# Editing an antibody Fv against a UPF0102 protein

The target was UPF0102 protein SAMN02910298_00493 from Lachnospiraceae.

Target sequence: MNYRKQGNDFEQLAADYLKNNGMKILKQNFYCKMGEVDIVGKDGDYLVFVEVKYRKNKRTGSAVEAVNYNKKRKISRCADVYMMMNHVSSDTSVRFDVVAIEEGHLSHFKNAFEYIPIC

Starting Fv, with each chain numbered sequentially: VH: EVQLLESGGGLEQPGGSLRLSCVVSGFTSRILSMNWVRQAPGKGLEWVAIIYNVGNKKYHADSVKGRFTISRDDSKNTLFLQMNNLRAEDTAVYYCTTRQLSLDLSISVFWGQGTLVTVSS VL: DIVMTQSPLSLPVSPGEPASISCRSTQSPPEGQEPEVDWYLQKPGQSPQLLIYLVSNRASGVPDRFSGSGSGTYFTLKISRVEAEDFGVYYCVQLRPSLHTFGQGTKLEIK

The two are predicted to dock like this:
């Protein structure tokens, strides 16, 4: 079974949902050395980095709880690379969201986690 | 090449105030954070404060919390340290330093030459 | 909170000899986090310069005779063959988002 292909279908579902709810989609599947950011978008004045999570059943807990520190750190580093490559102004507000998909239900958690800086 | 130039040091009395500035020039990489680090005469390095580029979050060492405030201008080319209620133990060379990220995720750190703050009666 | 303790505080060596400096933290990283420790050299009359970042990565321009290692609470900087330009004071520093803590320094000096 190819979970990567199934994951891409859910990422597109998330992107369509976000777009229908007012987010401008700037990039999907942005890759950097540390990993990837599933969706980069603009929501009002916010540049938003979105992690898409798929849960097979409710026993696995909240999708927000599933994004561990190392994943948050990697997303933050890829966000840094995105902002550098695209000349994003230092004044730009930045936000990290999670879209959780469980049994056909989609939940969007704004500000799901904080940027983890390079210290 | 990145250059950092501190200014605003000098002699003050206990209870006085000073404002340090650091002008950063020659950017070729993304600034992630800016810091103040101090070194008392003949002593080691002591971290004072940090401001992060993303979110503009600020943190201060406990020894200066409530007395010192790190900030930066809107252009983000100048870093400040407002130092209030100065004490003798604040006497030190104050360094401005930046951490920067390149596209290959390597880290560069640049330091200024420092500015001397002396607090004495 | 976090204390970083360096050993030794003074290290006399002759050029060409190896050197090893250790740094110990009073706290492990929070669960699931990797340690963030840098090493700096401050030569006489100069500002500090970065040698090693994130425990083991050499900064740009730093010779390969410098290496860093460690995990948990214990970290080591090694110089395989000390050169004349290596003398000065070495600092480790732990880096948390809200707190940076320097060790007290190790003076590498001519024996």
């Amino acid at each position: 079974m190819n979970y990567r292909k199934q994951g891409n279908d859910f990422e597109q579902l998330a992107a369509d949902y976000l777009k229908n709810n007012g987010m401008k989609i700037l990039k999907q599947n942005f890759y950097c050395k540390m990993g990837e950011v599933d969706i980069v978008g603009k929501d009002g004045d916010y540049l938003v980095f979105v992690e898409v999570k798929y849960r097979k059943n409710k026993r696995t807990g909240s999708a927000v709880e599933a994004v561990n520190y190392n994943k948050k750190r990697k997303i933050s580093r890829c966000a840094d690379v995105y902002m550098m490559m695209n000349h994003v102004s230092s004044d730009t507000s930045v936000r990290f969201d999670v879209v959780a998909i469980e049994e056909g239900h989609l939940s969007h958690f704004k500000n799901a986690f904080e940027y983890i800086p390079i210290c | 090449e990145v250059q950092l130039l501190e200014s605003g040091g000098g002699l003050e009395q206990p209870g006085g105030s000073l404002r340090l500035s650091c002008v950063v020039s020659g950017f070729t990489s993304r600034i992630l954070s800016m810091n103040w680090v101090r070194q008392a005469p003949g002593k080691g390095l002591e971290w004072v404060a940090i401001i992060y580029n993303v979110g503009n979050k600020k943190y201060h060492a406990d020894s200066v919390k409530g007395r010192f405030t790190i900030s930066r201008d809107d252009s983000k080319n100048t870093l400040f340290l407002q130092m209030n209620n100065l004490r003798a133990e604040d006497t030190a060379v104050y360094y401005c330093t930046t951490r920067q990220l390149s596209l290959d995720l390597s880290i560069s750190v640049f330091w200024g030459q420092g500015t001397l703050v002396t607090v004495s009666s | 909170d976090i204390v970083m303790t360096q050993s030794p505080l003074s290290l006399p060596v002759s050029p060409g000899e190896p050197a090893s400096i250790s740094c110990r933290s009073t706290q492990s990283p929070p669960e699931g986090q990797e340690p963030e420790v840098d090493w700096y050299l401050q030569k006489p009359g100069q500002s500090p310069q970065l040698l090693i970042y994130l425990v083991s990565n050499r900064a740009s321009g730093v010779p390969d005779r410098f290496s860093g290692s460690g995990s948990g609470t214990y970290f080591t900087l090694k110089i395989s063959r000390v050169e004349a330009e290596d003398f000065g004071v070495y600092y480790c520093v732990q880096l948390r988002p809200s707190l940076h803590t320097f060790g007290q320094g190790t003076k590498l000096e001519i024996k």

All structures and changes in binding described here came from computation, not from experiment.

## Design 1

The first design changed L to W at VH position 101 and L to Y at VH position 105, both in CDR-H3, and L to W at VL position 95 in CDR-L3. These leucines had packed against target D80 and I118, K33 and M34, and C119, respectively.

Predicted affinity was far lower, so the starting Fv remained the baseline. VH W101 additionally reached target M34, R77 and V81, VH Y105 kept the same partners, and VL W95 added I118. However, VL H100 lost its hydrogen bond to the target C119 backbone, and VH K76 its salt bridge with target D91. Three larger rings may have crowded the interface.

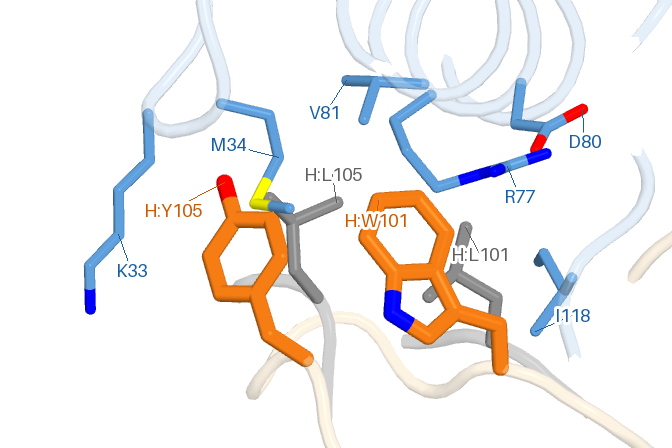
The VH L101W and L105Y edits are shown with target K33, M34, R77, D80, V81 and I118, with old side chains in gray, new ones in orange and target residues in blue. Here and below, any dashes link polar atoms that lie close in one sampled model; the text goes by what most predictions agree on, which may be fewer bonds.

## Design 2

The edit was Y to D at VH position 52 in CDR-H2, where the tyrosine rested on target P117.

The calculation disfavored it, and the baseline stayed. VH D52 touched target Y115 and P117, but the VL H100 hydrogen bond disappeared, as did the contact between VH L105 and target M34. A short, charged carboxylate was probably a poor cover for the nonpolar proline ring.

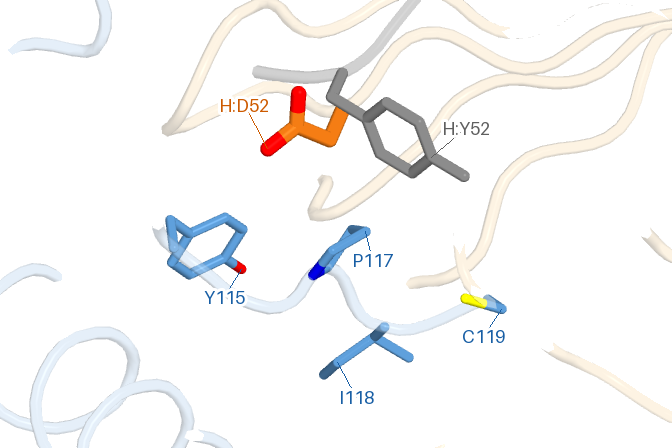
VH Y52D is shown beside target Y115, P117, I118 and C119.

## Design 3

This design combined Y to W at VH position 52, S to G at VH position 102 and L to R at VL position 99. The tyrosine had contacted target P117, the serine had grazed M84, and the leucine had no consistent partner.

It was predicted to bind worse and was dropped. VH W52 spread across target P117, I118 and C119, while the other new residues added nothing. VH L32 and I107 both lost target I118, and the VL H100 hydrogen bond broke. The bulky indole may have displaced the target's tail from these neighbors.

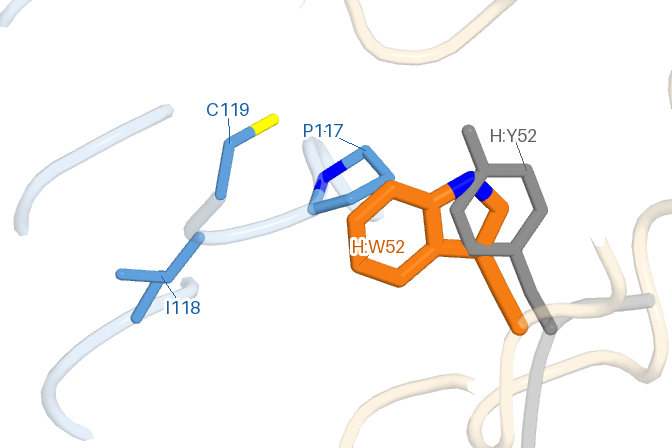
VH Y52W appears with target P117, I118 and C119.

## Design 4

The edits were R to I at VH position 30 in CDR-H1, R to V at VH position 99 in CDR-H3, and Q to L at VL position 33 in CDR-L1. VH R30 had lain against target M83 and M84, VH R99 had packed on C119 and hydrogen-bonded to its backbone, and VL Q33 had touched Y69.

The combination was computed to be unfavorable and was discarded. VL L33 retained target Y69, but VH I30 kept only M84, and VH V99 scarcely reached the tail. The VL H100 hydrogen bond and VH K76 salt bridge also vanished. The short, branched replacements probably lacked arginine's reach.

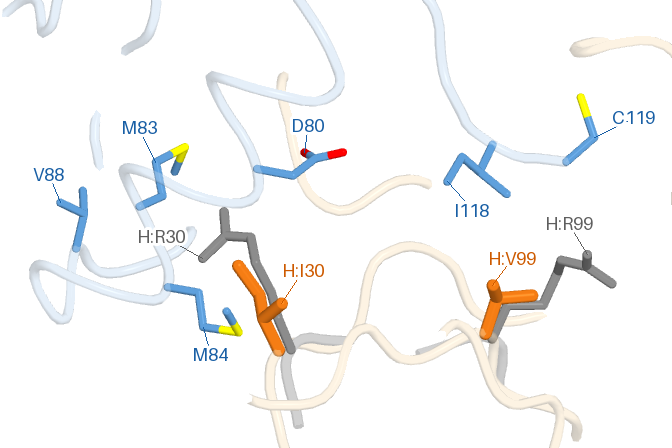
VH R30I and R99V are drawn with target D80, M83, M84, V88, I118 and C119.

## Design 5

S to G at VH position 102 was tested alone, removing a side chain that only brushed target M84.

Predicted affinity was essentially unchanged, and the baseline stood. The glycine was equally peripheral. VH R99 lost its hydrogen bond to target C119, suggesting that this bond alone was dispensable.

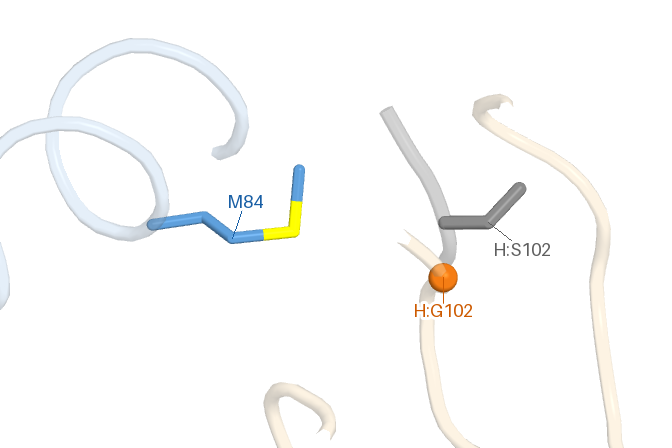
VH S102G is shown next to target M84.

## Design 6

Three VH edits came together: N to Y at position 53, K to D at position 57 and I to W at position 107. The asparagine had grazed target S90, the lysine had formed a salt bridge with E114, and the isoleucine had packed against I118.

The design was predicted to bind about as well and was not adopted. VH Y53 remained marginal, D57 had no steady partner, and W107 kept target I118. The VH K76 salt bridge went too, while VH R30 gained a hydrogen bond to the target V88 backbone. Either the salt bridges mattered little or gains offset their loss.

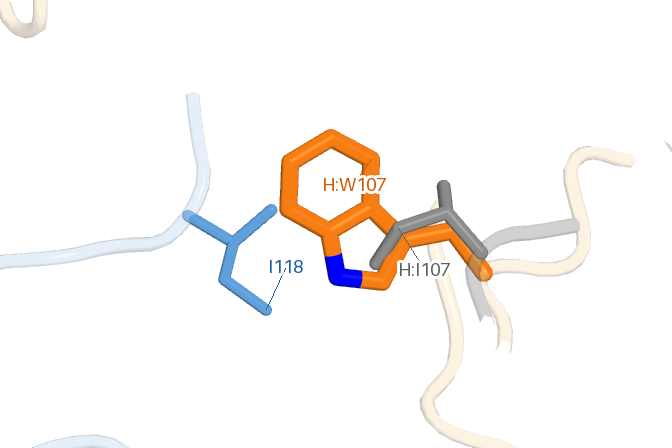
VH I107W is pictured with target I118.

## Design 7

This design changed L to F at VH position 32, D to E at VH position 104 and G to V at VL position 32. The leucine had packed on target I118, the aspartate had skimmed K33, and the glycine had skimmed Y69 and N70.

The calculation showed no clear preference, so the baseline stayed. VH F32 added target D80 and M84, VL V32 settled against Y69, and VH E104 remained marginal. The extra contacts did not explain the neutral result.

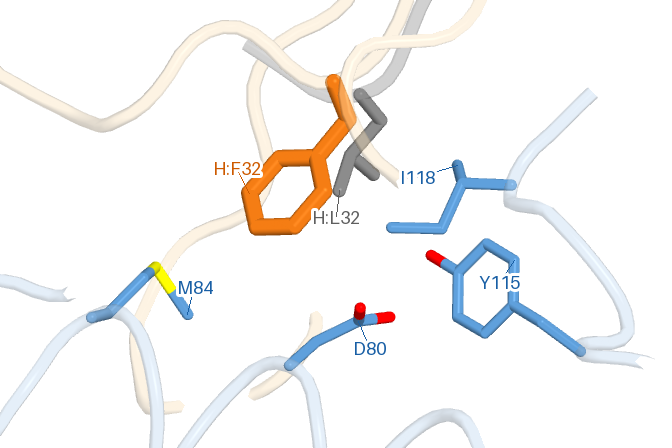
VH L32F is shown among target D80, M84, Y115 and I118.

## Design 8

The edits were R to L at VH position 30, I to S at VH position 50 and R to L at VL position 96. The first residue had packed on target M83 and M84, and the other two had lightly touched C119.

Predicted affinity was lower, and the edits were abandoned. VH L30 traded target M83 for D80, VH S50 lost contact, and VL L96 stayed peripheral. The VL H100 hydrogen bond and VH K76 salt bridge were again missing. Poorer coverage of target M83 or a looser hold on C119 could have contributed.

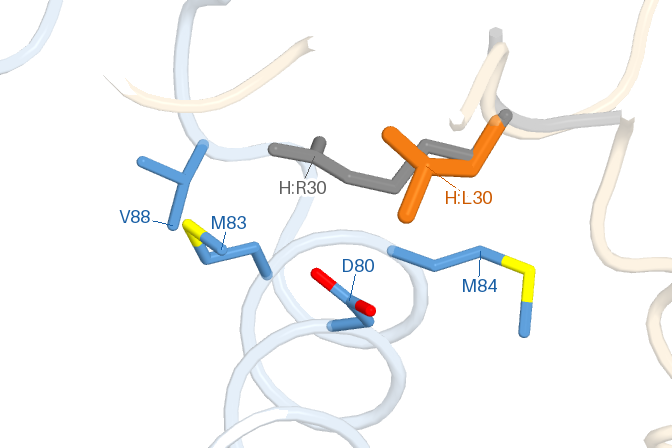
VH R30L is drawn beside target D80, M83, M84 and V88.

## Design 9

The edit was S to I at VH position 33 in CDR-H1, where the serine barely reached target I118 and C119.

It was computed to be neutral and was not kept. The isoleucine packed on both residues, but VH R30 lost target M84, and VH K76 lost S90 and D91. The local gain may have been canceled elsewhere.

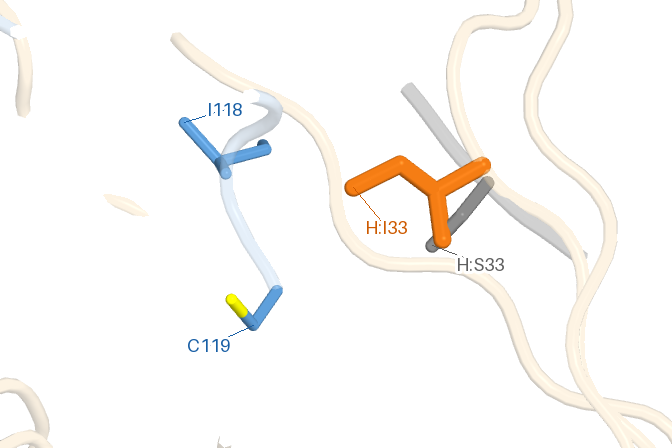
VH S33I appears with target I118 and C119.

## Design 10

This design changed S to K at VH position 102, on the fringe of target M84.

Predicted binding hardly moved, leaving the baseline in place. The lysine also just grazed target M84, and VH N53 moved against S90. With glycine and lysine both tolerated, position 102 appeared to contribute little.

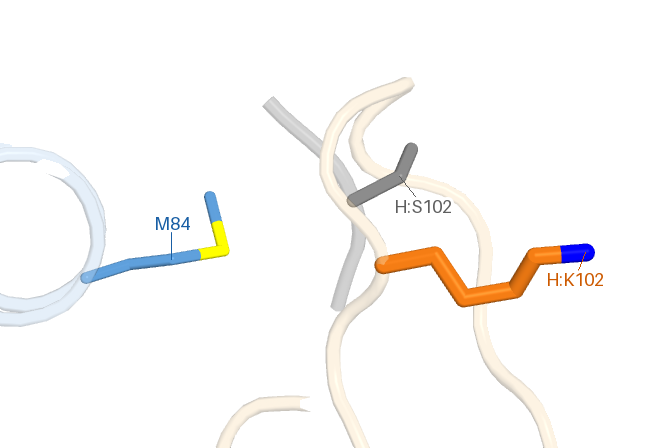
VH S102K is shown near target M84.

## Design 11

R to F at VH position 30 was combined with R to Y at VH position 99 and G to Q at VL position 32. The arginines had engaged target M83 and M84, and C119, respectively, while the glycine had brushed Y69 and N70.

The design was predicted to bind much like the baseline, which was retained. VH F30 covered target D80, M83 and M84, and VH Y99 packed on C119 without the hydrogen bond. VL Q32 found no partner, and VH K76 disengaged. Aromatic packing on the methionines may have balanced these losses.

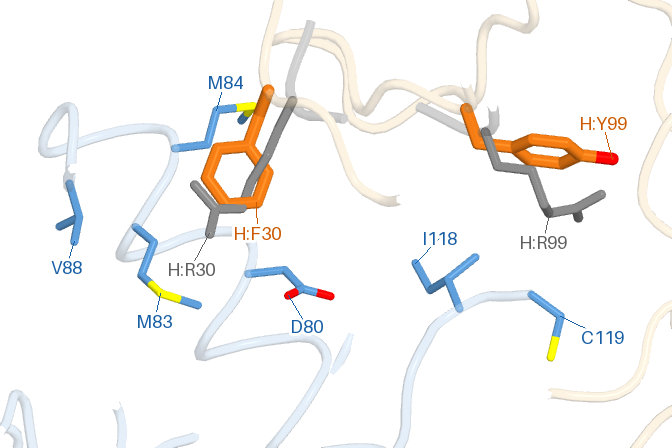
VH R30F and R99Y are pictured with target D80, M83, M84, V88, I118 and C119.

## Design 12

The edit was V to I at VH position 54 in CDR-H2, which sat against target V94 and Y115.

Predicted affinity was similar, and the valine was kept. Isoleucine held target Y115 and exchanged V94 for M83, while VH K76 lost its contacts. The extra carbon seemed to redistribute the nonpolar packing without improving it.

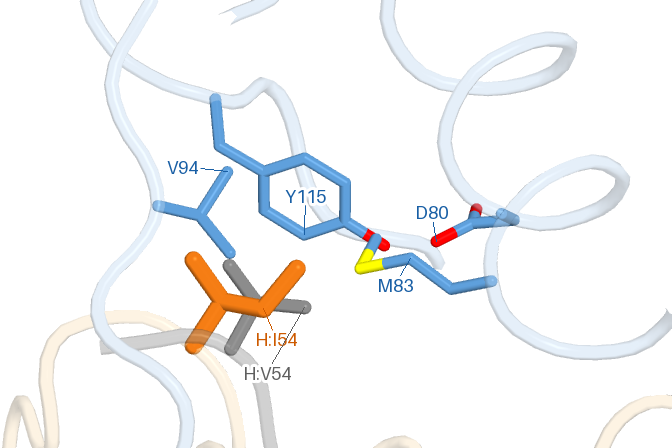
VH V54I is shown with target D80, M83, V94 and Y115.

## Design 13

The VH edits were R to I at position 30, N to T at position 53 and V to E at position 54. The old residues had contacted target M83 and M84, S90 (lightly), and V94 and Y115, respectively.

The calculation strongly disfavored this design, and the baseline remained. No reliable binding arrangement emerged, so new contacts could not be assigned. Placing a carboxylate against the nonpolar target V94 and Y115 was a plausible cause, but that edit was never tested alone.

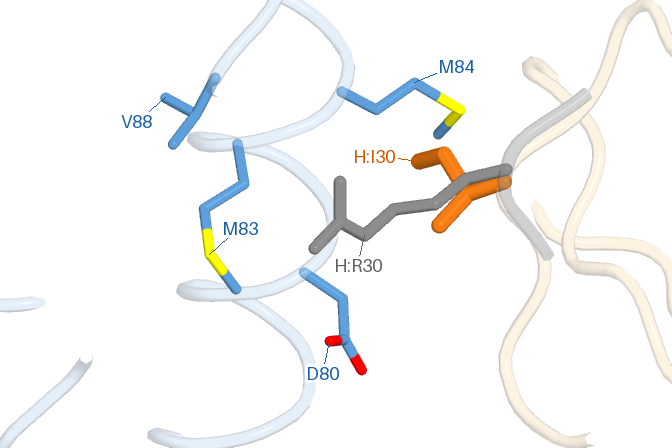
VH R30I is shown with target D80, M83, M84 and V88, with the variant superimposed on the baseline's pose.

## Design 14

L to W at VH position 101 was tested alone, replacing the leucine that contacted target D80 and I118.

It was predicted to bind more weakly and was rejected. The tryptophan kept both partners and added target M84, but VH R30 lost M84. The ring probably intruded on space already well filled, which may also explain part of the result in design 1.

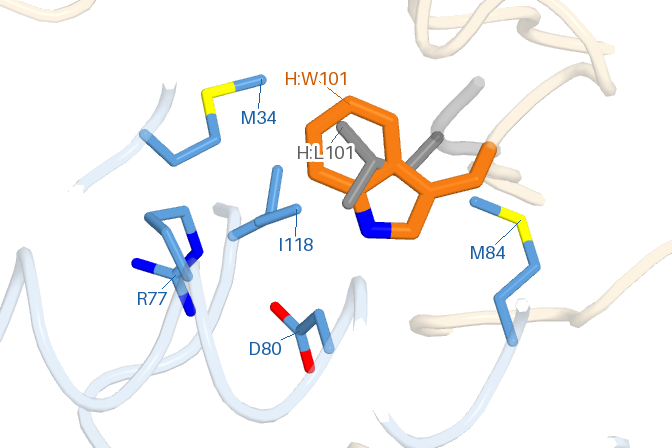
VH L101W is drawn among target M34, R77, D80, M84 and I118.

## Design 15

The edits were R to F at VH position 30, Y to R at VH position 52 and E to N at VL position 34. The arginine had packed on target M83 and M84 and the tyrosine on P117, while the glutamate had no stable contact.

Predicted affinity was higher, and this design became the baseline with all three edits. VH F30 covered target D80, M83 and M84, VH R52 kept P117, and VL N34 grazed R73. VH N53 packed on target S90, and framework VH D74 hydrogen-bonded to it, although D74 also approached the like-charged D91. Both the VH K57 and K76 salt bridges were lost.

Phenylalanine suits methionine surfaces, and arginine's long stem could cover proline better than aspartate, without tryptophan's width. No single edit could be credited, however, and VH F30 had also appeared in the neutral design 11.

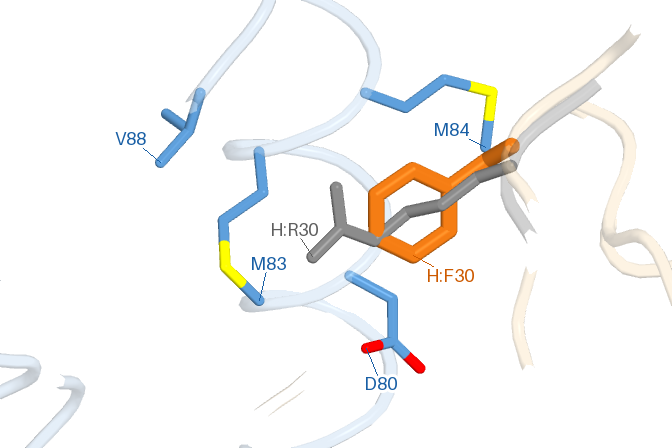
VH R30F is shown against target D80, M83, M84 and V88.

## Design 16

The edit was N to F at VH position 53, which now packed against target S90.

The design was predicted to bind more tightly and became the baseline. The phenylalanine stayed on target S90, and framework VH R72 gained a hydrogen bond to the S90 backbone. The ring may have steadied this target loop against the framework. Tyrosine had barely reached it in design 6, so the benefit may have depended on the surrounding edits.

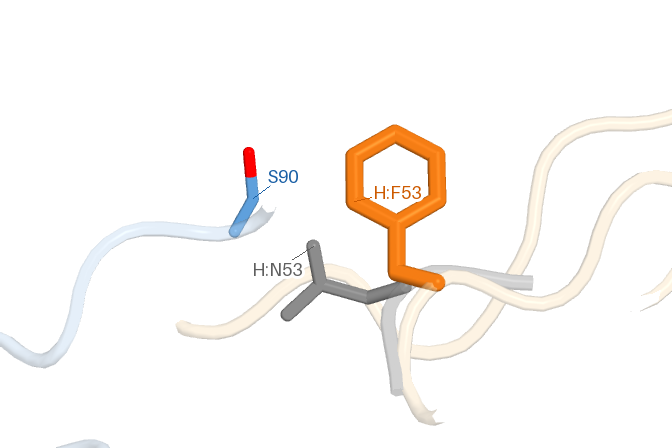
VH N53F appears beside target S90.

## Design 17

This design changed V to I at VH position 54, G to E at VH position 55 and L to V at VL position 95. The valine had packed on target V94 and Y115, the glycine had no steady contact, and the leucine had touched C119.

It was predicted to bind much worse, and the baseline held. VH I54 added target M83 and VL V95 kept C119, while VH E55 pressed on V94, close to the like-charged E114. VH R72 lost its hydrogen bonds to target S90, and VH F30 shifted from D80 toward S90. Since the isoleucine had been neutral on the earlier baseline, charge repulsion or loss of glycine's flexibility seemed likelier causes, though the VL edit could have contributed.

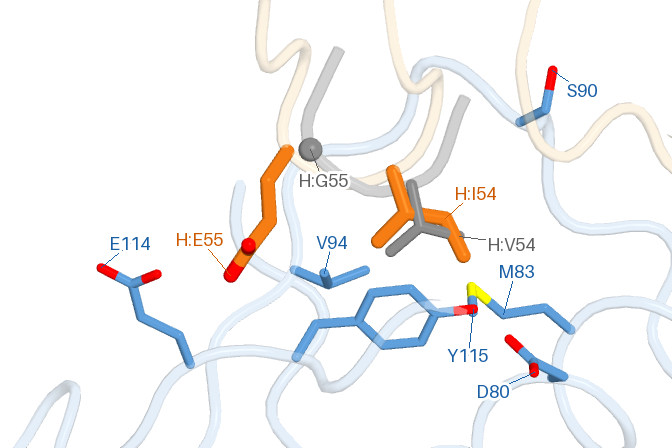
VH V54I and G55E are shown with target D80, M83, S90, V94, E114 and Y115.

## The resulting Fv

Design 16 was the best overall, carrying VH F30, R52 and F53 and VL N34. Its interface was modeled with confidence, and its predicted affinity was far higher than that of the starting Fv.

Final sequence: VH: EVQLLESGGGLEQPGGSLRLSCVVSGFTSFILSMNWVRQAPGKGLEWVAIIRFVGNKKYHADSVKGRFTISRDDSKNTLFLQMNNLRAEDTAVYYCTTRQLSLDLSISVFWGQGTLVTVSS VL: DIVMTQSPLSLPVSPGEPASISCRSTQSPPEGQNPEVDWYLQKPGQSPQLLIYLVSNRASGVPDRFSGSGSGTYFTLKISRVEAEDFGVYYCVQLRPSLHTFGQGTKLEIK

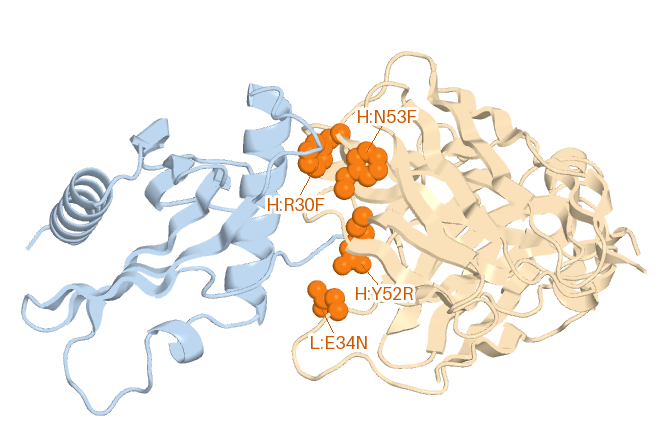
The whole final complex is shown with the target in pale blue, the binder in pale orange and the side chains that differ from the start as orange spheres.

## What the predictions favored

On the target helix bearing D80, M83, M84 and M85, the predictions favored nonpolar cover from phenylalanine at VH position 30 and leucines at VH positions 101 and 103. Tryptophan at position 101 was disfavored, as was every design with isoleucine or leucine at position 30. At the edges, VH L105 covered target M34 and VL Q33 met Y69.

The target's tail, P117 to C119, was held by VH L32, R52, R99 and L101 and by VL L95 and P97. VH position 52 appeared to need a long or flat side chain of moderate width, such as arginine or tyrosine, and not aspartate or tryptophan. Hydrogen bonding to the target C119 backbone also seemed useful. Losing the VL H100 bond accompanied several predicted declines, although the final model used VL E36 and VH R99 for this role.

At target S90, the calculation favored VH F53 together with hydrogen bonds from VH R72. Target V94 and Y115 accepted valine or isoleucine at VH position 54, whereas designs with glutamate at position 54 or 55 were strongly disfavored. The starting salt bridges appeared expendable, and added bulk was no reliable route to higher predicted affinity, especially where it displaced existing contacts.